The target is HisH, the glutamine-hydrolyzing subunit of imidazole glycerol phosphate synthase. Its site consists mostly of loops, with a short stretch of helix and several strand residues. The binder is a 77-residue helical minibinder.

Target sequence: MTRIALLDYGMGNLHSAAKALEHVGATVDVTNEPKLVAQADKIVFPGVGAMRDCMQGMHEAGIDEVVRHAAFNKPVLAICVGMQALMQRSEENGGVDALGIFEGSVKRFPDVDGLKVPHMGWNQVHQADPSHPMWKDIEQDARFYFVHSFYVEPKNSGIVAATCDYGLEFCTAIHQENLFATQFHPEKSHTAGLQLLKNFVEWKI

Starting binder: GLRAEFQQAIGDLAPRVQAILLKKFDKLLEAKAAGNDEAERKYILQILELKDDDDIGITDEQYERIMKQLDAVTESN

Backbone model:
Amino acid sequence: MTRIALLDYGMGNLHSAAKALEHVGATVDVTNEPKLVAQADKIVFPGVGAMRDCMQGMHEAGIDEVVRHAAFNKPVLAICVGMQALMQRSEENGGVDALGIFEGSVKRFPDVDGLKVPHMGWNQVHQADPSHPMWKDIEQDARFYFVHSFYVEPKNSGIVAATCDYGLEFCTAIHQENLFATQFHPEKSHTAGLQLLKNFVEWKI
Amino acid sequence: GLRAEFQQAIGDLAPRVQAILLKKFDKLLEAKAAGNDEAERKYILQILELKDDDDIGITDEQYERIMKQLDAVTESN
């Protein structure tokens, strides 16, 4: 049975993520202890709320160092602010330096007529490479649940795993080797979301 | 309006659950009217988290109705 460390740095919606992962067959440890994270088979890196508070919480818990090492050593699924934290810098909160694992930035949706911010609701996710194991049994342009005001703009387009259209086409998932990250919330996205989490639990790298 | 439609959408839930949801929905509407993006995201997520609260007991069909009403808030001015 796959053992997943769900990273707890004081930010967010850990109960929903833990229950969804358990539902699809994982054993979940909600933890910030580096030793328990090192023992886990896979890592889920969540995040909600303000970017500044998330980065401060990670630093205080020592999670920033743990994520930087794990991102290239075992399977990682990052969700929402967890995806944004993989970039170099976010515009949120007047500018916040993030983990810098990937080159790129996090930008706010533009303040233009007819575009409501935050982006909330169901929207279609266009898979860049449908053959990736994380997309198994998920229809192209399947709907997932979004709630965010900022989006990731990676410098390297080669890591883009999915796009979404909300006033502009933006990157809503990235992948590289053992890491997959989504802006949307698979734990809140019904059948498609549960399938994505099941694919992560079963992902053999 | 939006509040009345939300109240109707949750009308088959227990009165205690309805009261919890309406309180959070009122905060969501207040945050949206103030243009407070951070608070708006917070209350949306808090409403959605109730699906996984063992004491609340929201079914998948009830949850879907709730999600549709949250979409209506984002689509309104």

All structures and outcomes here are computed rather than measured, so read every binding effect as a prediction. Each mutant is compared with the parent, the best design so far.

## Mutant 1

Problem: Should I expect isoleucine in place of Met67, with glutamate in place of Asn77, to boost binding?

Solution: No, expect a decline. Neither design docks convincingly, so contacts cannot explain the effect of these edits in helix 4 and the tail.

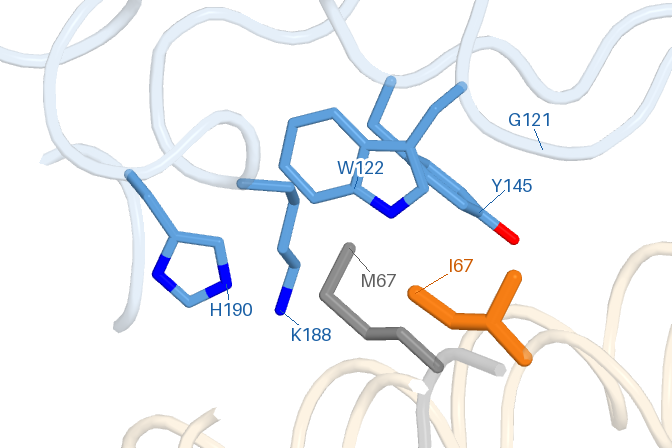
Isoleucine (orange) in place of Met67 (gray), with target residues including Trp122 and Tyr145 (blue). Only one of the repeated predictions is pictured each time, with dashes for its possible hydrogen bonds; the text counts only contacts that most of the models share.

## Mutant 2

Problem: If I introduce serine in place of Glu38 and tyrosine in place of Lys42, does binding go down?

Solution: No, predicted binding goes up, and this mutant becomes the parent. A credible pose emerges, with Ser38 against target Ala50, while Tyr42 makes no consistent contact. Neither helix 3 edit can be credited alone.

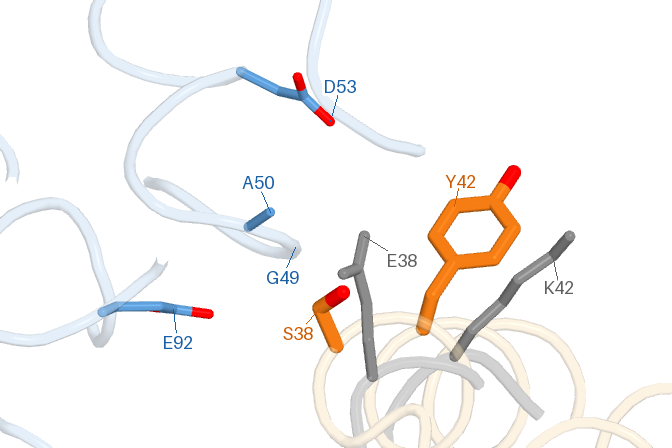
Serine in place of Glu38 and tyrosine in place of Lys42, with target Gly49, Ala50 and Glu92.

## Mutant 3

Problem: Would I regret ordering phenylalanine in place of Ser38 with proline in place of Asp52?

Solution: Probably; modelled binding gets far worse. The pose becomes uncertain. Asp52 hydrogen-bonds to target Ser16 and, through its backbone, to target His15 and Lys19. Proline may distort helix 3, or phenylalanine may crowd target Ala50.

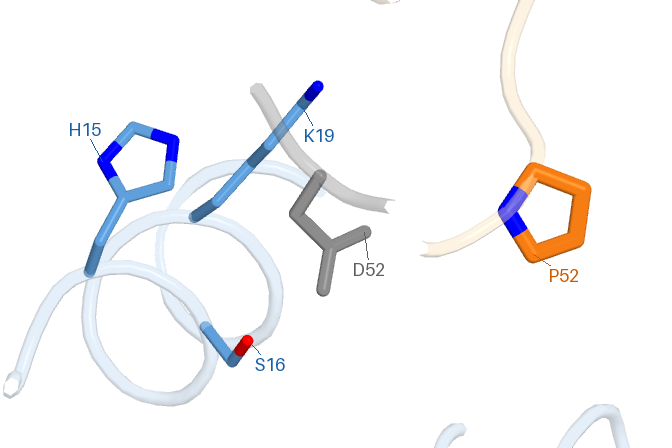
Proline in place of Asp52, overlaid on the parent's pose, with target His15, Ser16 and Lys19.

## Mutant 4

Problem: Does lysine in place of Asp54, with leucine in place of Thr74, lose or gain affinity?

Solution: It loses much of its predicted affinity. No reliable pose remains. In the parent, loop residue Asp54 forms a salt bridge with target Lys19, and Thr74 touches target Met120. Repulsion between the lysines is plausible, though leucine may contribute.

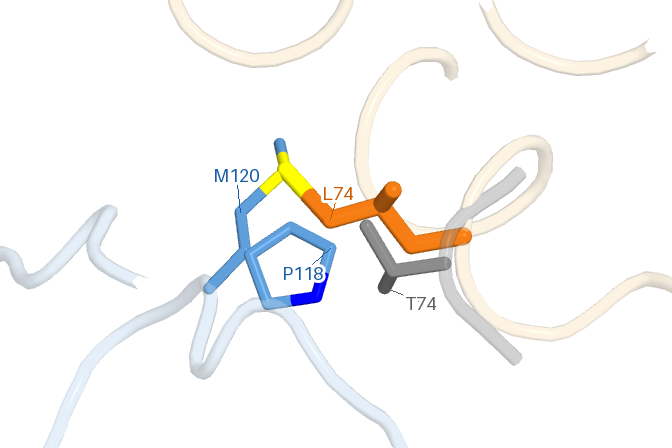
Leucine in place of Thr74, with target Pro118 and Met120.

## Mutant 5

Problem: Is asparagine in place of Glu49 likely to boost binding?

Solution: No, a decline is expected. From helix 3, Glu49 hydrogen-bonds to target Ser16 and pairs with target Lys188. Asparagine hydrogen-bonds to both and to target Asn13, but is shorter and neutral. Binder Asp52 takes over the salt bridge, apparently without fully compensating.

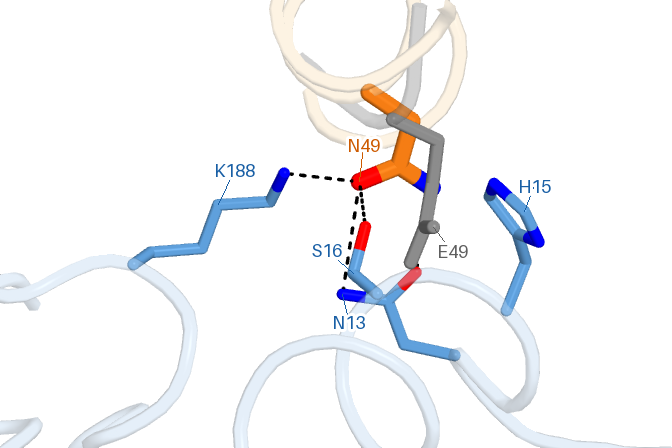
Asparagine in place of Glu49, with target Asn13, Ser16 and Lys188.

## Mutant 6

Problem: If I put tyrosine in place of Asp54, does binding fall?

Solution: Yes, it is predicted to drop. The salt bridge to target Lys19 gives way to a glancing contact. Although binder Tyr63 now meets target His190, the lost charge pairing seems to matter more.

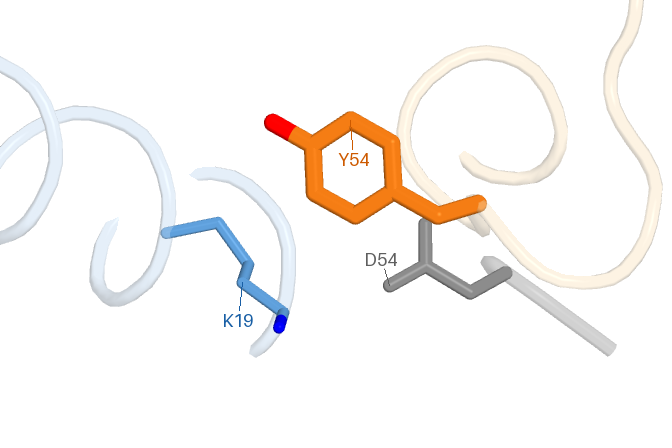
Tyrosine in place of Asp54, with target Lys19.

## Mutant 7

Problem: Is threonine in place of Leu45, with tyrosine in place of Gln46, something I'd regret ordering?

Solution: Probably; computed binding is far worse. This helix 3 mutant has no dependable pose. Leu45 nestles among target Val48, Val147, His185 and Lys188, whereas Gln46 only grazes target Asn13. Lost packing is a likely cause, but the edits are not separated.

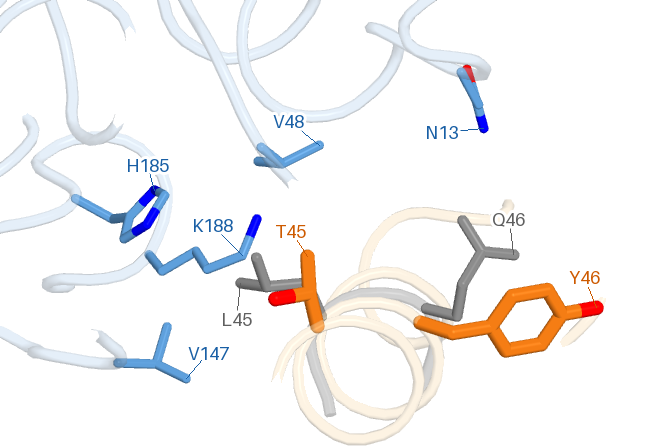
Threonine in place of Leu45 and tyrosine in place of Gln46, with target Asn13, Val48 and Val147.

## Mutant 8

Problem: With methionine in place of Leu45 and valine in place of Thr74, is affinity lost or gained?

Solution: A gain is predicted, and both edits carry forward. Met45 keeps leucine's partners and also reaches target Asn13. On helix 4, Val74 retains target Met120 and adds target Pro118. Either edit could be improving the packing.

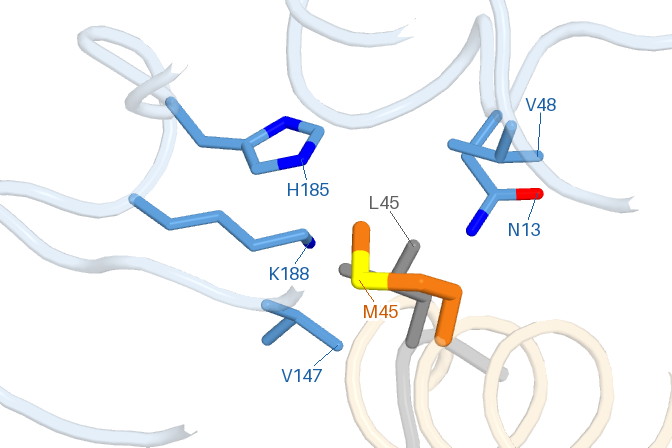
Methionine in place of Leu45, with target Asn13, Val48, Val147, His185 and Lys188.

## Mutant 9

Problem: Should I expect a boost from arginine in place of Glu49 and isoleucine in place of Met67?

Solution: No, expect a steep decline. The binder no longer docks reliably. Arginine would put positive charge near target Lys188, glutamate's salt-bridge partner. Isoleucine may also disturb the contact Met67 makes with target Tyr145.

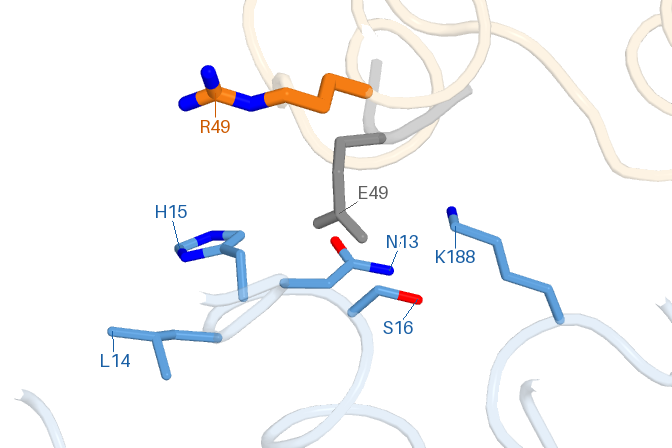
Arginine in place of Glu49, with target His15, Ser16 and Lys188.

## Mutant 10

Problem: If I introduce histidine in place of Asp71, does binding go down?

Solution: No, modelled binding rises sharply, and His71 joins the parent. Both side chains rest on target Met120 from helix 4, and binder Tyr42 now touches target Val48. A largely neutral ring may suit methionine better than a carboxylate does, but the contacts hardly explain so large a gain.

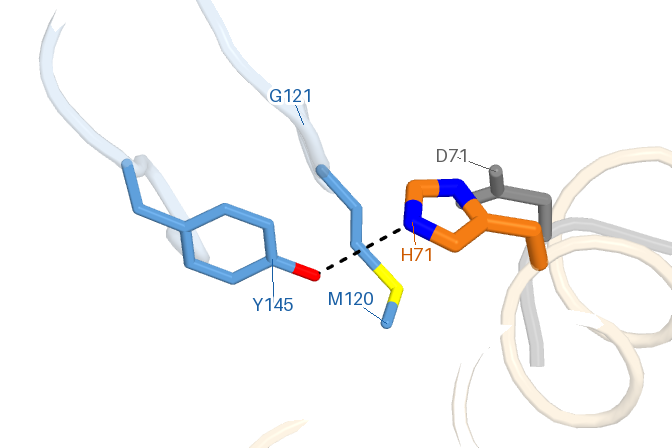
Histidine in place of Asp71, with target Met120, Gly121 and Tyr145.

## Mutant 11

Problem: Would I regret ordering proline in place of Ser38 with leucine in place of Arg41?

Solution: Probably; predicted binding gets worse. On helix 3, Ser38 hydrogen-bonds to target Glu92, while Arg41 forms a salt bridge with it and hydrogen-bonds to target Gly49's backbone. The replacements offer only packing, which apparently cannot match those polar links.

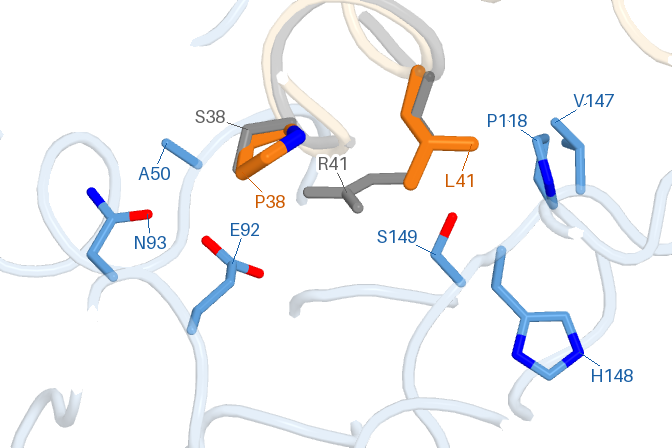
Leucine in place of Arg41 and proline in place of Ser38, with target Ala50, Glu92 and His148.

## Mutant 12

Problem: Does threonine in place of Met45 lose or gain affinity relative to the parent?

Solution: It suffers a large predicted loss. Threonine keeps target Val48 but misses target Val147, His185 and Lys188. A short, branched, polar side chain seems unable to span this patch.

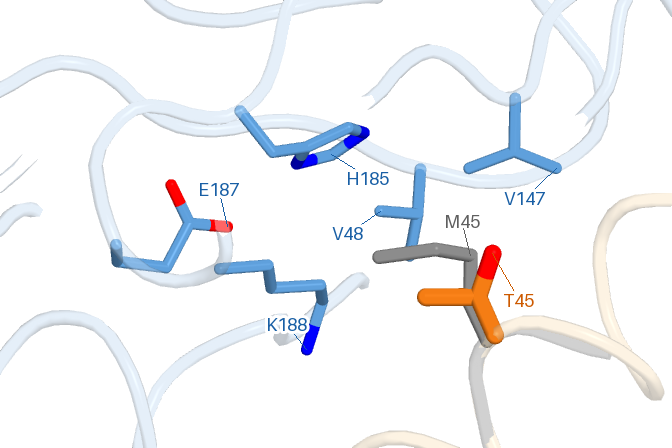
Threonine in place of Met45, with target Val48, Val147, His185 and Lys188.

## Mutant 13

Problem: Should I expect leucine in place of Glu40 to boost binding?

Solution: Yes, a boost is predicted, and the edit is kept. Both residues lie against target Pro118 from helix 3, and leucine plausibly suits that nonpolar ring better. Binder Ile44 gains contact with target Val147, though binder Asp37 loses its salt bridge to target Arg108.

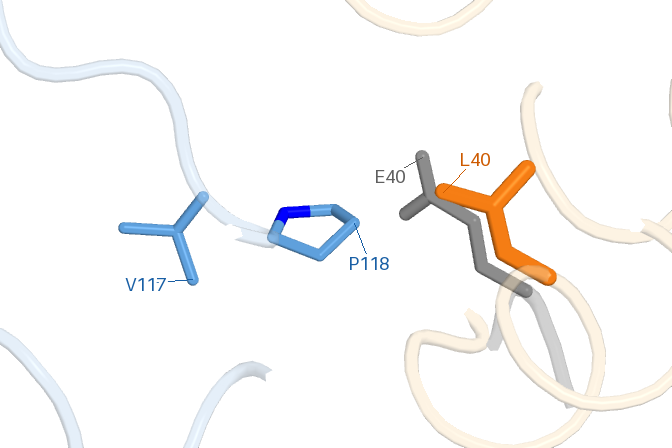
Leucine in place of Glu40, with target Val117 and Pro118.

## Mutant 14

Problem: If I put lysine in place of Arg41 and glutamine in place of Glu49, does binding fall?

Solution: Yes, computed binding drops sharply. Lysine keeps the hydrogen bond to target Gly49 but loses arginine's links to target Glu92 and Ser149. Glutamine engages target Asn13 but gives up target His15, Ser16 and Lys188. Either set of losses could be responsible.

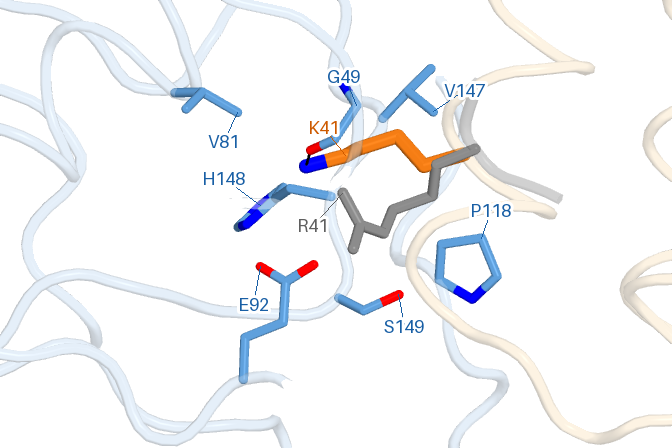
Lysine in place of Arg41, with target Gly49, Glu92 and Ser149.

## Mutant 15

Problem: Is asparagine in place of Glu75 something I'd regret ordering?

Solution: Not really; predicted binding is about the same, and the parent stays. This helix 4 position hydrogen-bonds to target Lys116 through its own backbone in both designs, which probably explains the tolerance.

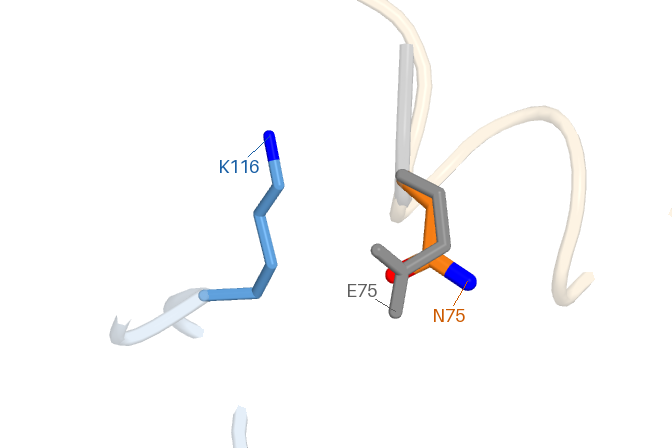
Asparagine in place of Glu75, with target Lys116.

## What the target wants

Mutant 13 is the best design, with far better predicted binding than the start. It carries the edits Ser38, Leu40, Tyr42, Met45, His71 and Val74.

Final binder: GLRAEFQQAIGDLAPRVQAILLKKFDKLLEAKAAGNDSALRYYIMQILELKDDDDIGITDEQYERIMKQLHAVVESN

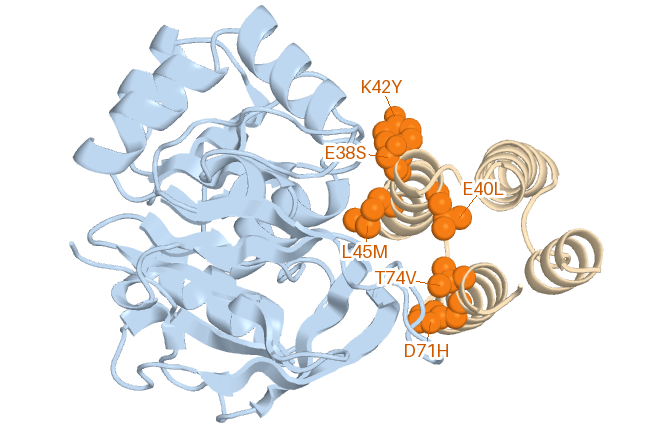
The final complex, with the target pale blue, the binder pale orange and side chains that differ from the start as orange spheres.

Binder helix 3 carries most of the interface. The predictions favor methionine or leucine at position 45, against target Val48, Val147 and His185, and leucine at 40, against target Pro118. On helix 4 they favor histidine at 71, which in the final model touches target Met120 and hydrogen-bonds to target Tyr145. Binder Ser38, Tyr42 and Val74 have support only from paired edits.

The predictions also favor matched charges: binder Glu49 with target Lys188, binder Asp54 with target Lys19 and, less certainly, binder Arg41 with target Glu92. They argue against removing or reversing these charges, shrinking position 45 to threonine, or combining a bulky residue at 38 with proline at 52.